User: A lone tryptophan sits among leucines at the site where a 68-residue minibinder meets its target, a zinc-finger protein from Comamonadaceae.

Target: MNPHLDEETLLAYWLGETDDAQTDAIDLHLLGCDPCGRTLEGLVALGDAVRRAFDAGLVHAFVSAPFVQHLIDEGRHVREYRLAHNGSVNCSAAPEDEVLVARIEAPLADVERVDAVLRLSFANDAEYRAEDIPFDPASGAILMVPKIAIVRGLPAHVLTVRLVAHAGVGERTLGEYKLNHSPWAG

Starting binder: MDFLKSLFEPEPGYVTDPYGEPLPKVKASPKAKRIVRRILEKRFGMDVSPKELDDILQAVYQHVILKQ

Modelled complex:
């Protein structure tokens, strides 16, 4: 009885990271091992779930510039809105848009940690806080990807973003921004 | 599907989504983080920070895995 392959080995196999001899051995093992087959199916399903979340426009995240560039290189229709420091923008999700990116400029050069406080105009005083968001201090910007699938179905509203830095013992506001969203008019 | 759900640990409470509906709170296991990071890197070409990974895992769980 051959021992089961661990998830790391099956993952490497699925990702094409095994050499020919390893691949042949794993192929042979999978012919006779239902548990390993089910584990492999689970890994494939997890990759599909990640893909489906992105394709459905249901991921809200603060992202890096290389991530956005990868989406563009992959052929995704990415629409970018640039907000100058303390600025605002009028934005909408066109039918062809697959990903929206808000490029939120801020003085980040000497900042170690940024939080984002978000508020929707229709949610009264409710605030959502994203703590310790990713950023490149040299870039001078925070990149935010909203849930385009949700935003596309909403009436006109304002998303307010406040960027907060931790400096020493206290918080300070780096900037406040408004994204004035309206339904696409054609 | 049992495999996918086994990678996440439900926690008490809900997270606030700025677009409304509260979503069940979850913590991705260290195994889930390692697996998904490699999928993102190899299949999607994405080199993500630990925080980006956590955000992606929350979205995947709450919007895809839970809803299957």
């Amino acid at each position: 009885m051959n021992p089961h392959l661990d998830e790391e080995t099956l993952l490497a196999y699925w990702l094409g990271e095994t050499d020919d001899a390893q691949t042949d051995a794993i192929d042979l093992h999978l012919l006779g091992c239902d548990p390993c087959g089910r584990t492999l199916e689970g890994l494939v399903a997890l990759g599909d779930a990640v893909r489906r979340a992105f394709d459905a426009g249901l991921v809200h995240a603060f992202v890096s510039a290389p991530f956005v560039q990868h989406l563009i290189d992959e052929g995704r229709h990415v629409r970018e809105y640039r907000l100058a420091h303390n600025g605002s923008v009028n934005c909408s999700a066109a039918p062809e848009d697959e990903v929206l990116v808000a490029r939120i400029e801020a003085p980040l050069a000497d900042v170690e940690r940024v939080d984002a406080v978000l508020r929707l105009s229709f949610a009264n005083d409710a605030e959502y806080r994203a703590e310790d968001i990713p950023f490149d201090p040299a870039s001078g910007a925070i990149l935010m990807v909203p849930k385009i699938a949700i935003v596309r179905g909403l009436p006109a509203h304002v998303l307010t973003v406040r960027l907060v830095a931790h400096a020493g013992v206290g918080e300070r506001t780096l900037g406040e921004y408004k994204l004035n969203h309206s339904p696409w008019a054609g | 599907m049992d495999f996918l759900k086994s990678l996440f640990e439900p926690e008490p409470g809900y997270v606030t989504d700025p677009y409304g509906e509260p979503l069940p709170k979850v913590k991705a296991s260290p195994k889930a983080k390692r697996i998904v990071r490699r999928i993102l890197e190899k299949r999607f070409g994405m080199d993500v920070s630990p925080k980006e990974l956590d955000d992606i895992l929350q979205a995947v769980y709450q919007h895809v895995i839970l809803k299957q």

How do the two fit together?

Expert: The binder's helices lie against a helical face that includes the target's W14, while a strand and loop reach toward the target's Y128 and K147. All structures and binding changes here are computed, not measured. Edited residues are the binder's, and the partners they touch are the target's. Each mutant is built on the running best and compared with it, beginning with the starting binder.

User: V36 rests on the target's L46, and R43 on W14 and L15. Would V36T with R43F tighten or loosen the predicted grip?

Expert: Neither, likely, so the starting binder stays. T36 only grazes its neighbours, while F43 keeps W14 and L15 and adds a backbone hydrogen bond to H70. A ring can plausibly replace arginine's long stem here.

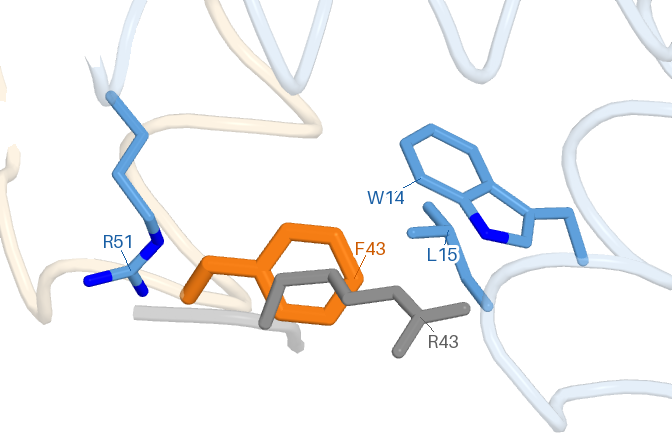
R43F beside the target's W14, L15 and R51, with the old side chain gray, the new one orange and target residues blue. The close-ups each come from a single predicted structure, whose polar contacts are dashed; some don't hold up in repeat predictions, and the text doesn't count them.

User: D55 skims the target's H60 to F62, and A59 touches the target's V59. Do D55Y and A59V make the modelled binder stickier?

Expert: Yes, stickier in the prediction, and this becomes the running best. Y55 lies against H60 and hydrogen-bonds to its backbone, while the new valine also reaches L58. Both probably cover more of this target loop.

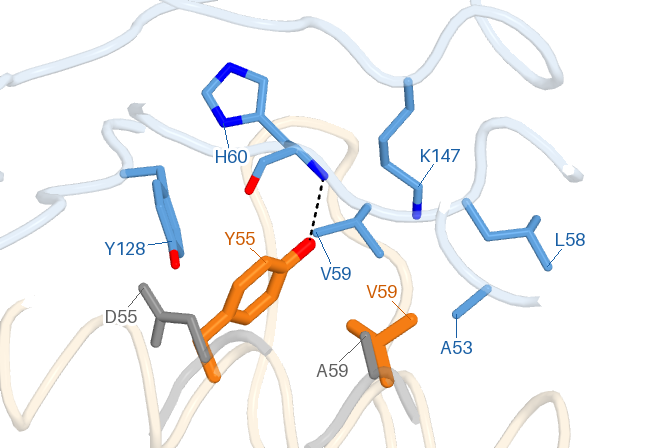
D55Y and A59V near the target's L58, V59 and H60.

User: F3 touches the target's G42, and the binder's V59 meets the target's L58 and V59. Explain briefly how F3M with V59F changes predicted binding.

Expert: It erodes predicted binding badly. M3 spreads over T39, G42 and L43, and F59 shifts toward R52 and A53, leaving the target's V59. The ring may be too bulky, though either edit could be responsible.

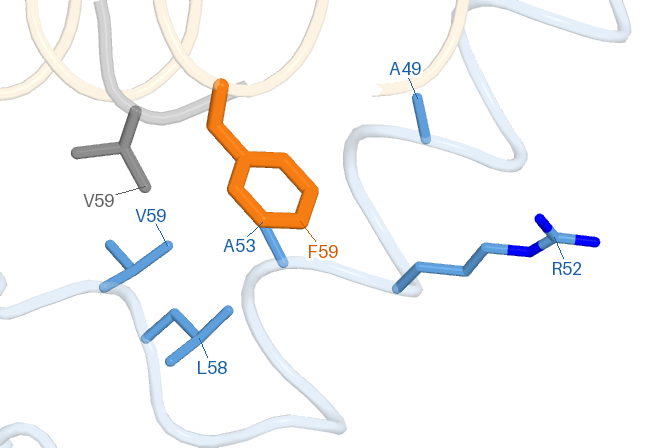
V59F among the target's R52, A53, L58 and V59.

User: S49 sits against the target's D132. Would S49Q tighten or loosen the modelled hold?

Expert: Loosen it, the prediction says. Q49 leaves D132 and merely brushes S64, P134 and F135, so the longer side chain seems to find no replacement partner.

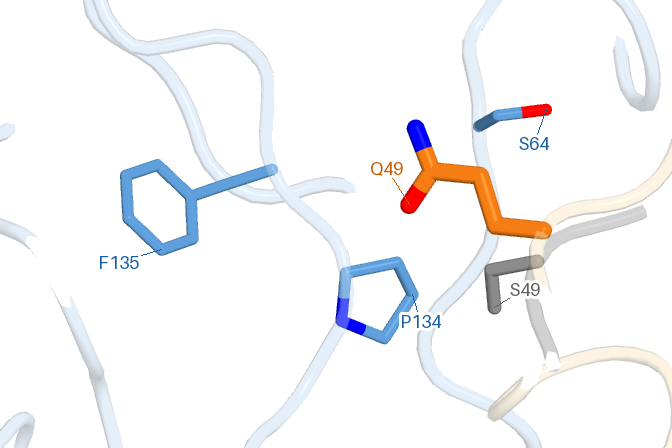
S49Q near the target's S64, P134 and F135.

User: P18 nestles against the target's H60, L118 and Y128, and K51 forms a salt bridge with E131. Is a mutant with P18R and K51L predicted to be stickier?

Expert: No, far less sticky in the model. R18 hardly reaches A126 and E127, and L51 only skims D132. Losing both a snug proline and a charge pair probably explains it.

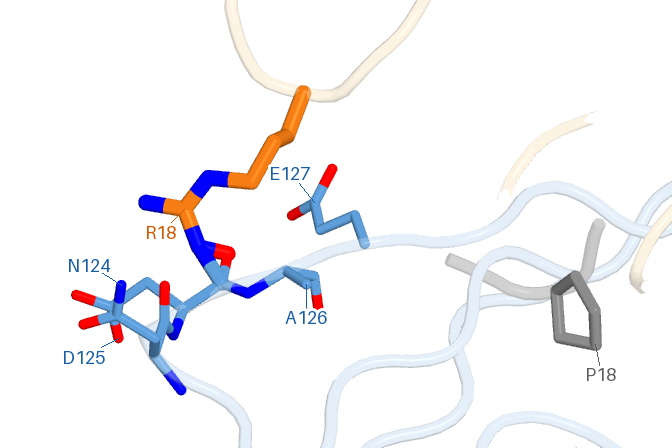
P18R near the target's A126 and E127.

User: D17 pairs with the target's K147, and V64 lies on A49, R52 and A53. What do D17F and V64D do to computed binding?

Expert: They erode it severely in the model. F17 trades K147 for Y128, and D64 pairs with R52 but leaves A53. The new salt bridge apparently cannot offset what is lost.

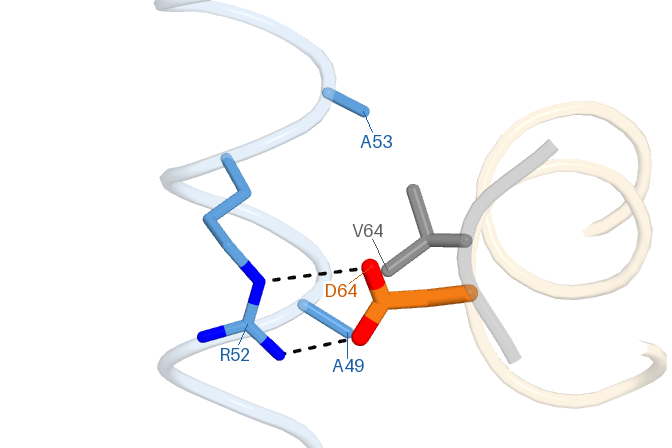
V64D beside the target's A49, R52 and A53.

User: E21 also pairs with the target's K147. Would E21R tighten or loosen the predicted grip?

Expert: The predicted grip loosens greatly. R21 finds no lasting partner, and its positive charge is probably unwelcome near the lysine.

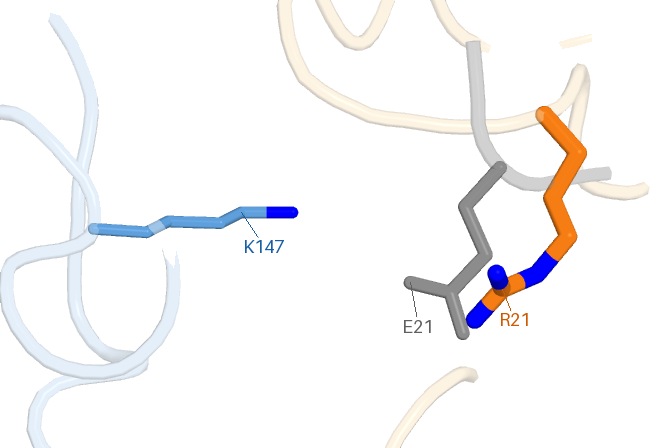
E21R and the target's K147.

User: L4 lies on the target's A45 and L46. Does L4M make the modelled binder stickier?

Expert: No, about equally sticky by prediction, and it is not kept. M4 covers the same residues, as a similarly greasy side chain might. The salt bridge from the binder's E21 also disappears, suggesting that bridge is dispensable.

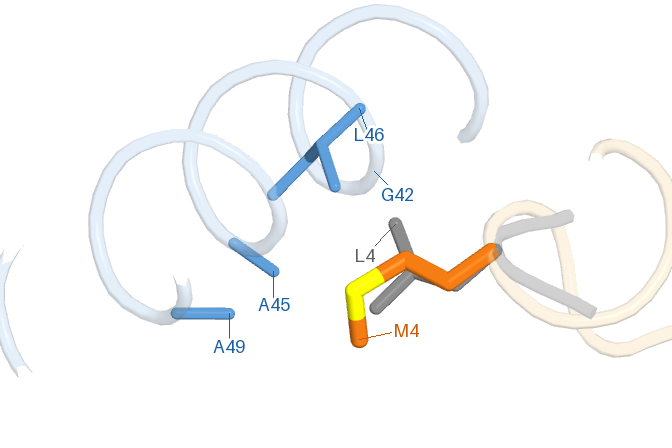
L4M against the target's A45 and L46.

User: Y19 touches the target's L120, K147, I150, V151 and L154, while R34 pairs with E8. How do Y19I and R34K change predicted binding?

Expert: They erode it in the prediction. K34 keeps the salt bridge, but I19 retains only I150. That points to the smaller side chain underfilling a hydrophobic pocket, although the edits come together.

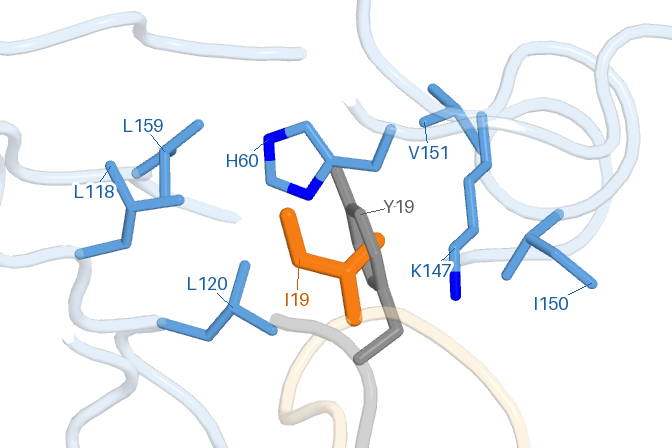
Y19I among the target's L120, K147, I150 and V151.

User: E52 hydrogen-bonds to the backbone of the target's F62, and V64 covers A49, R52 and A53. Would E52K with V64R tighten or loosen the computed hold?

Expert: Loosen it sharply, as modelled. K52 keeps the hydrogen bond, while R64 loses A53 and brings positive charge to the target's R52. Both charged replacements for V64 lose A53, hinting at a nonpolar preference, but neither comes alone.

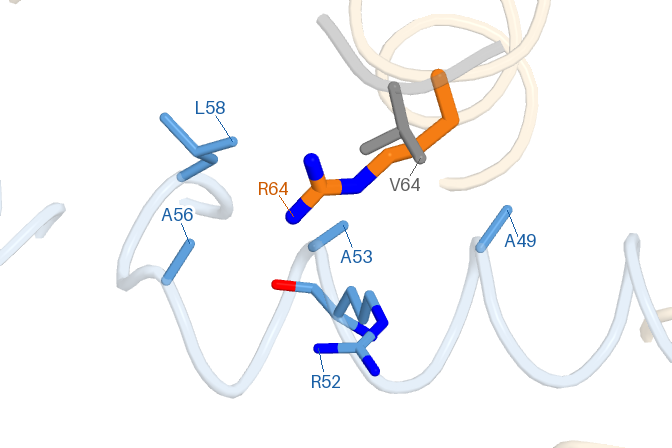
V64R near the target's A49, R52 and A53.

User: M46 touches the target's F54, V63 and F67. Is M46Y expected to make the binder stickier?

Expert: No, it is expected to be less sticky. Y46 keeps those partners and adds F62, including a hydrogen bond to its backbone, while the binder's V64 slips off the target's A53. The contacts do not clearly explain the decline.

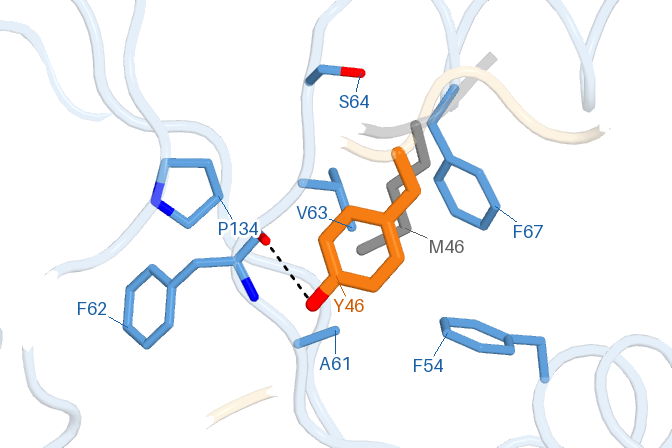
M46Y among the target's F54, F62, V63 and F67.

User: V36 touches the target's L46 and V50, and R43 lies on W14 and L15, near the like-charged R51. Explain how V36Y with R43V changes modelled binding.

Expert: It erodes modelled binding heavily. Y36 gains no partners, and V43 loses W14 and scarcely meets L15. Since phenylalanine at 43 is tolerated in the earlier pair, valine may be too short, though Y36 could also crowd the interface.

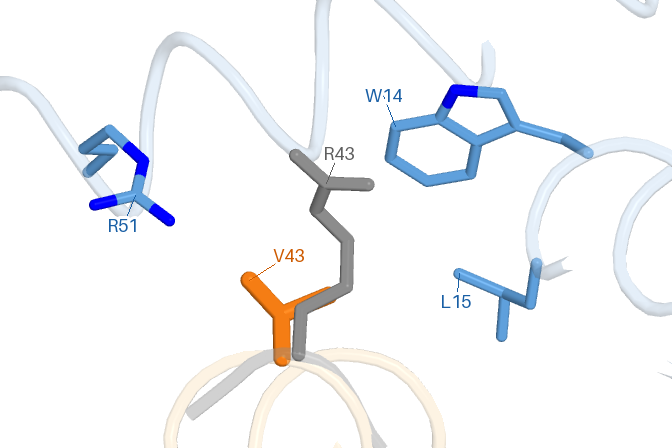
R43V near the target's W14, L15 and R51.

User: The binder's V59 touches the target's L58 and V59, and H63 also rests on L58. Would V59M with H63F tighten or loosen the predicted grip?

Expert: Loosen it, by prediction. M59 swaps the target's V59 for A53, and F63 leaves L58 for A49, R52 and A53. Both drift from the loop toward the helix, perhaps a poorer fit.

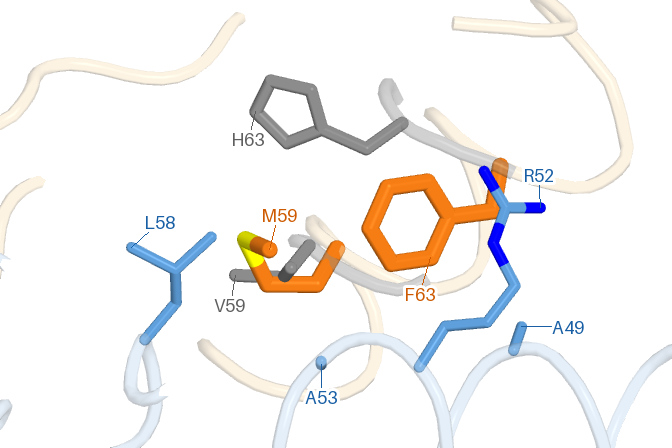
H63F and V59M near the target's A49, R52, A53 and L58.

User: L4 covers the target's A45 and L46, and E21 pairs with K147. Do L4H and E21D make the binder stickier in the model?

Expert: No, less sticky in the model. D21 keeps the salt bridge, whereas H4 loses A45. Polar histidine on a greasy patch is the likelier cause, though it is not isolated.

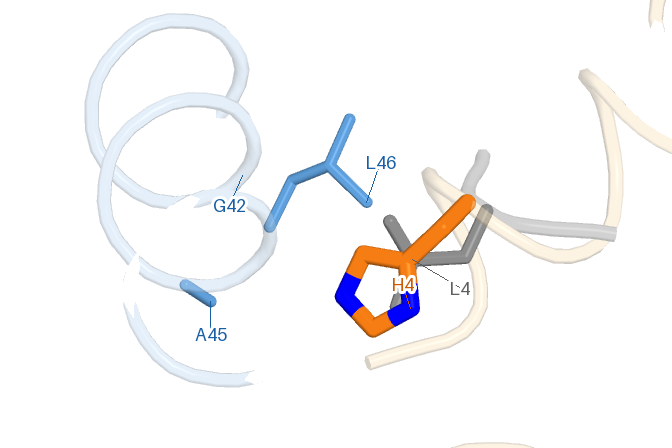
L4H beside the target's G42, A45 and L46.

User: D17 lies against the target's K147 in a salt bridge. How does D17N alone change computed binding?

Expert: It erodes computed binding drastically. N17 makes only glancing contact with K147. Asparagine is nearly aspartate's size but neutral, so the charge seems to be what matters, consistent with the mutant carrying D17F.

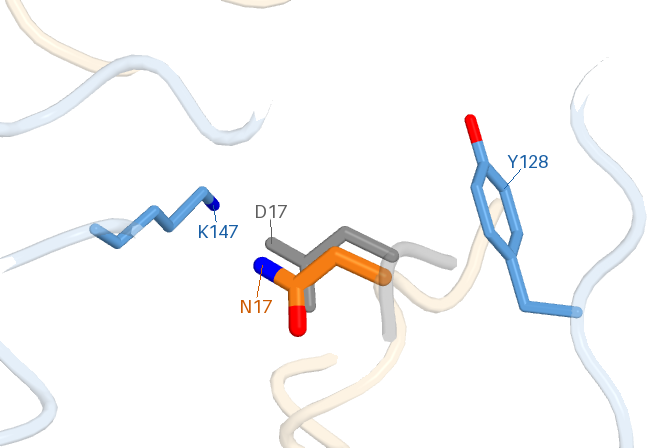
D17N near the target's Y128 and K147.

User: P18 touches the target's H60, L118 and Y128, and V60 sits on A49 and V50. Would P18E with V60A tighten or loosen the modelled hold?

Expert: The modelled hold loosens. E18 leaves proline's partners and just brushes others, including R76 and E98, while A60 hardly reaches its old neighbours. A displaced binder loop and thinner hydrophobic packing may both contribute.

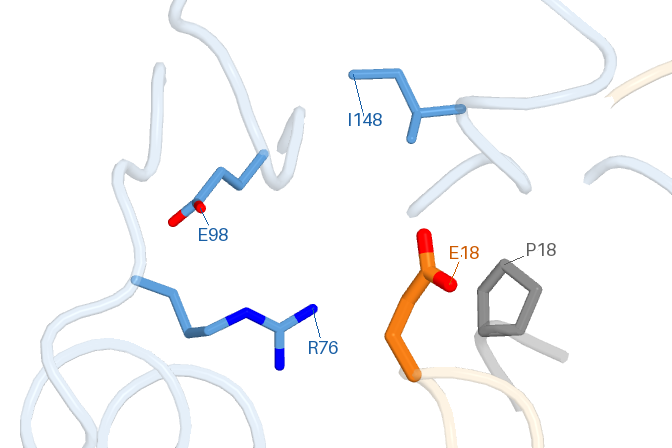
P18E near the target's R76, E98 and I148.

User: Y55 lies on the target's H60 and hydrogen-bonds to its backbone. Does the reversal Y55D make the binder stickier, as predicted?

Expert: No, the prediction is less sticky. D55 has no stable partner. Because the binder's V59 remains, this suggests the tyrosine contributes in its own right to the earlier gain.

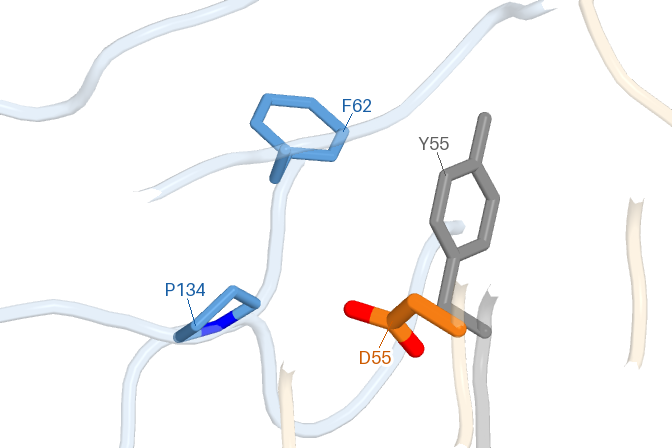
Y55D near the target's F62 and P134.

User: G45 makes a backbone hydrogen bond to the target's S64. Explain briefly how G45F changes predicted binding.

Expert: It boosts predicted binding and becomes the running best. F45 keeps that bond and lays its ring against P66, F67 and H70, probably covering surface that glycine leaves bare.

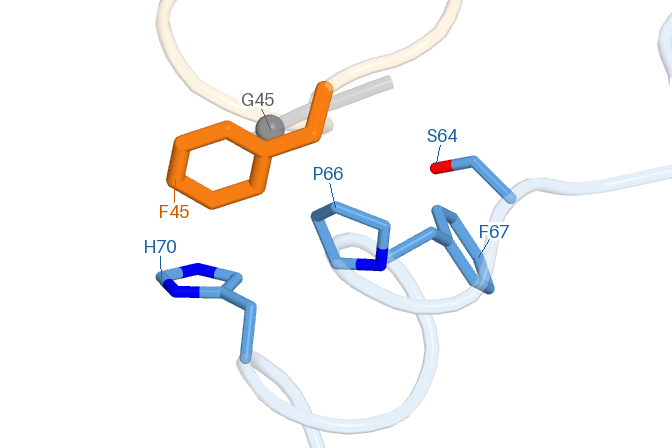
G45F against the target's S64, P66, F67 and H70.

User: Which design comes out best overall?

Expert: The one carrying G45F, D55Y and A59V, predicted to bind better than the starting binder, with a confidently modelled interface.

Final binder: MDFLKSLFEPEPGYVTDPYGEPLPKVKASPKAKRIVRRILEKRFFMDVSPKELDYILQVVYQHVILKQ

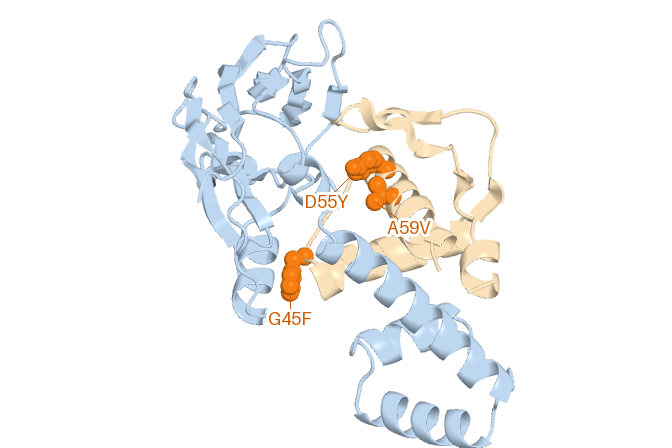
The final complex, with the target pale blue, the binder pale orange and the changed side chains as orange spheres.

User: So what does this target want from a binder?

Expert: The predictions favor a negative charge at binder position 17, facing the target's K147, and disfavor a positive one at 21. They favor aromatic rings at 45, against the target's P66, F67 and H70, and at 55, against H60. Leucine or methionine suits 4, while serine suits 49 better than glutamine, and methionine suits 46 better than tyrosine.

Paired edits give less certain support for proline at 18, tyrosine at 19, a large side chain at 43 over the target's W14, and valines at 59, 60 and 64. The binder's I35, I39 and F44 also cover the helical face, and its R38 pairs with the target's E8 and E17, but these positions go unedited.

The predictions advise against neutralizing position 17 and, more tentatively, against charge at 18 or 64, extra bulk at 36 or 59, and shrinking the side chains that cover hydrophobic patches.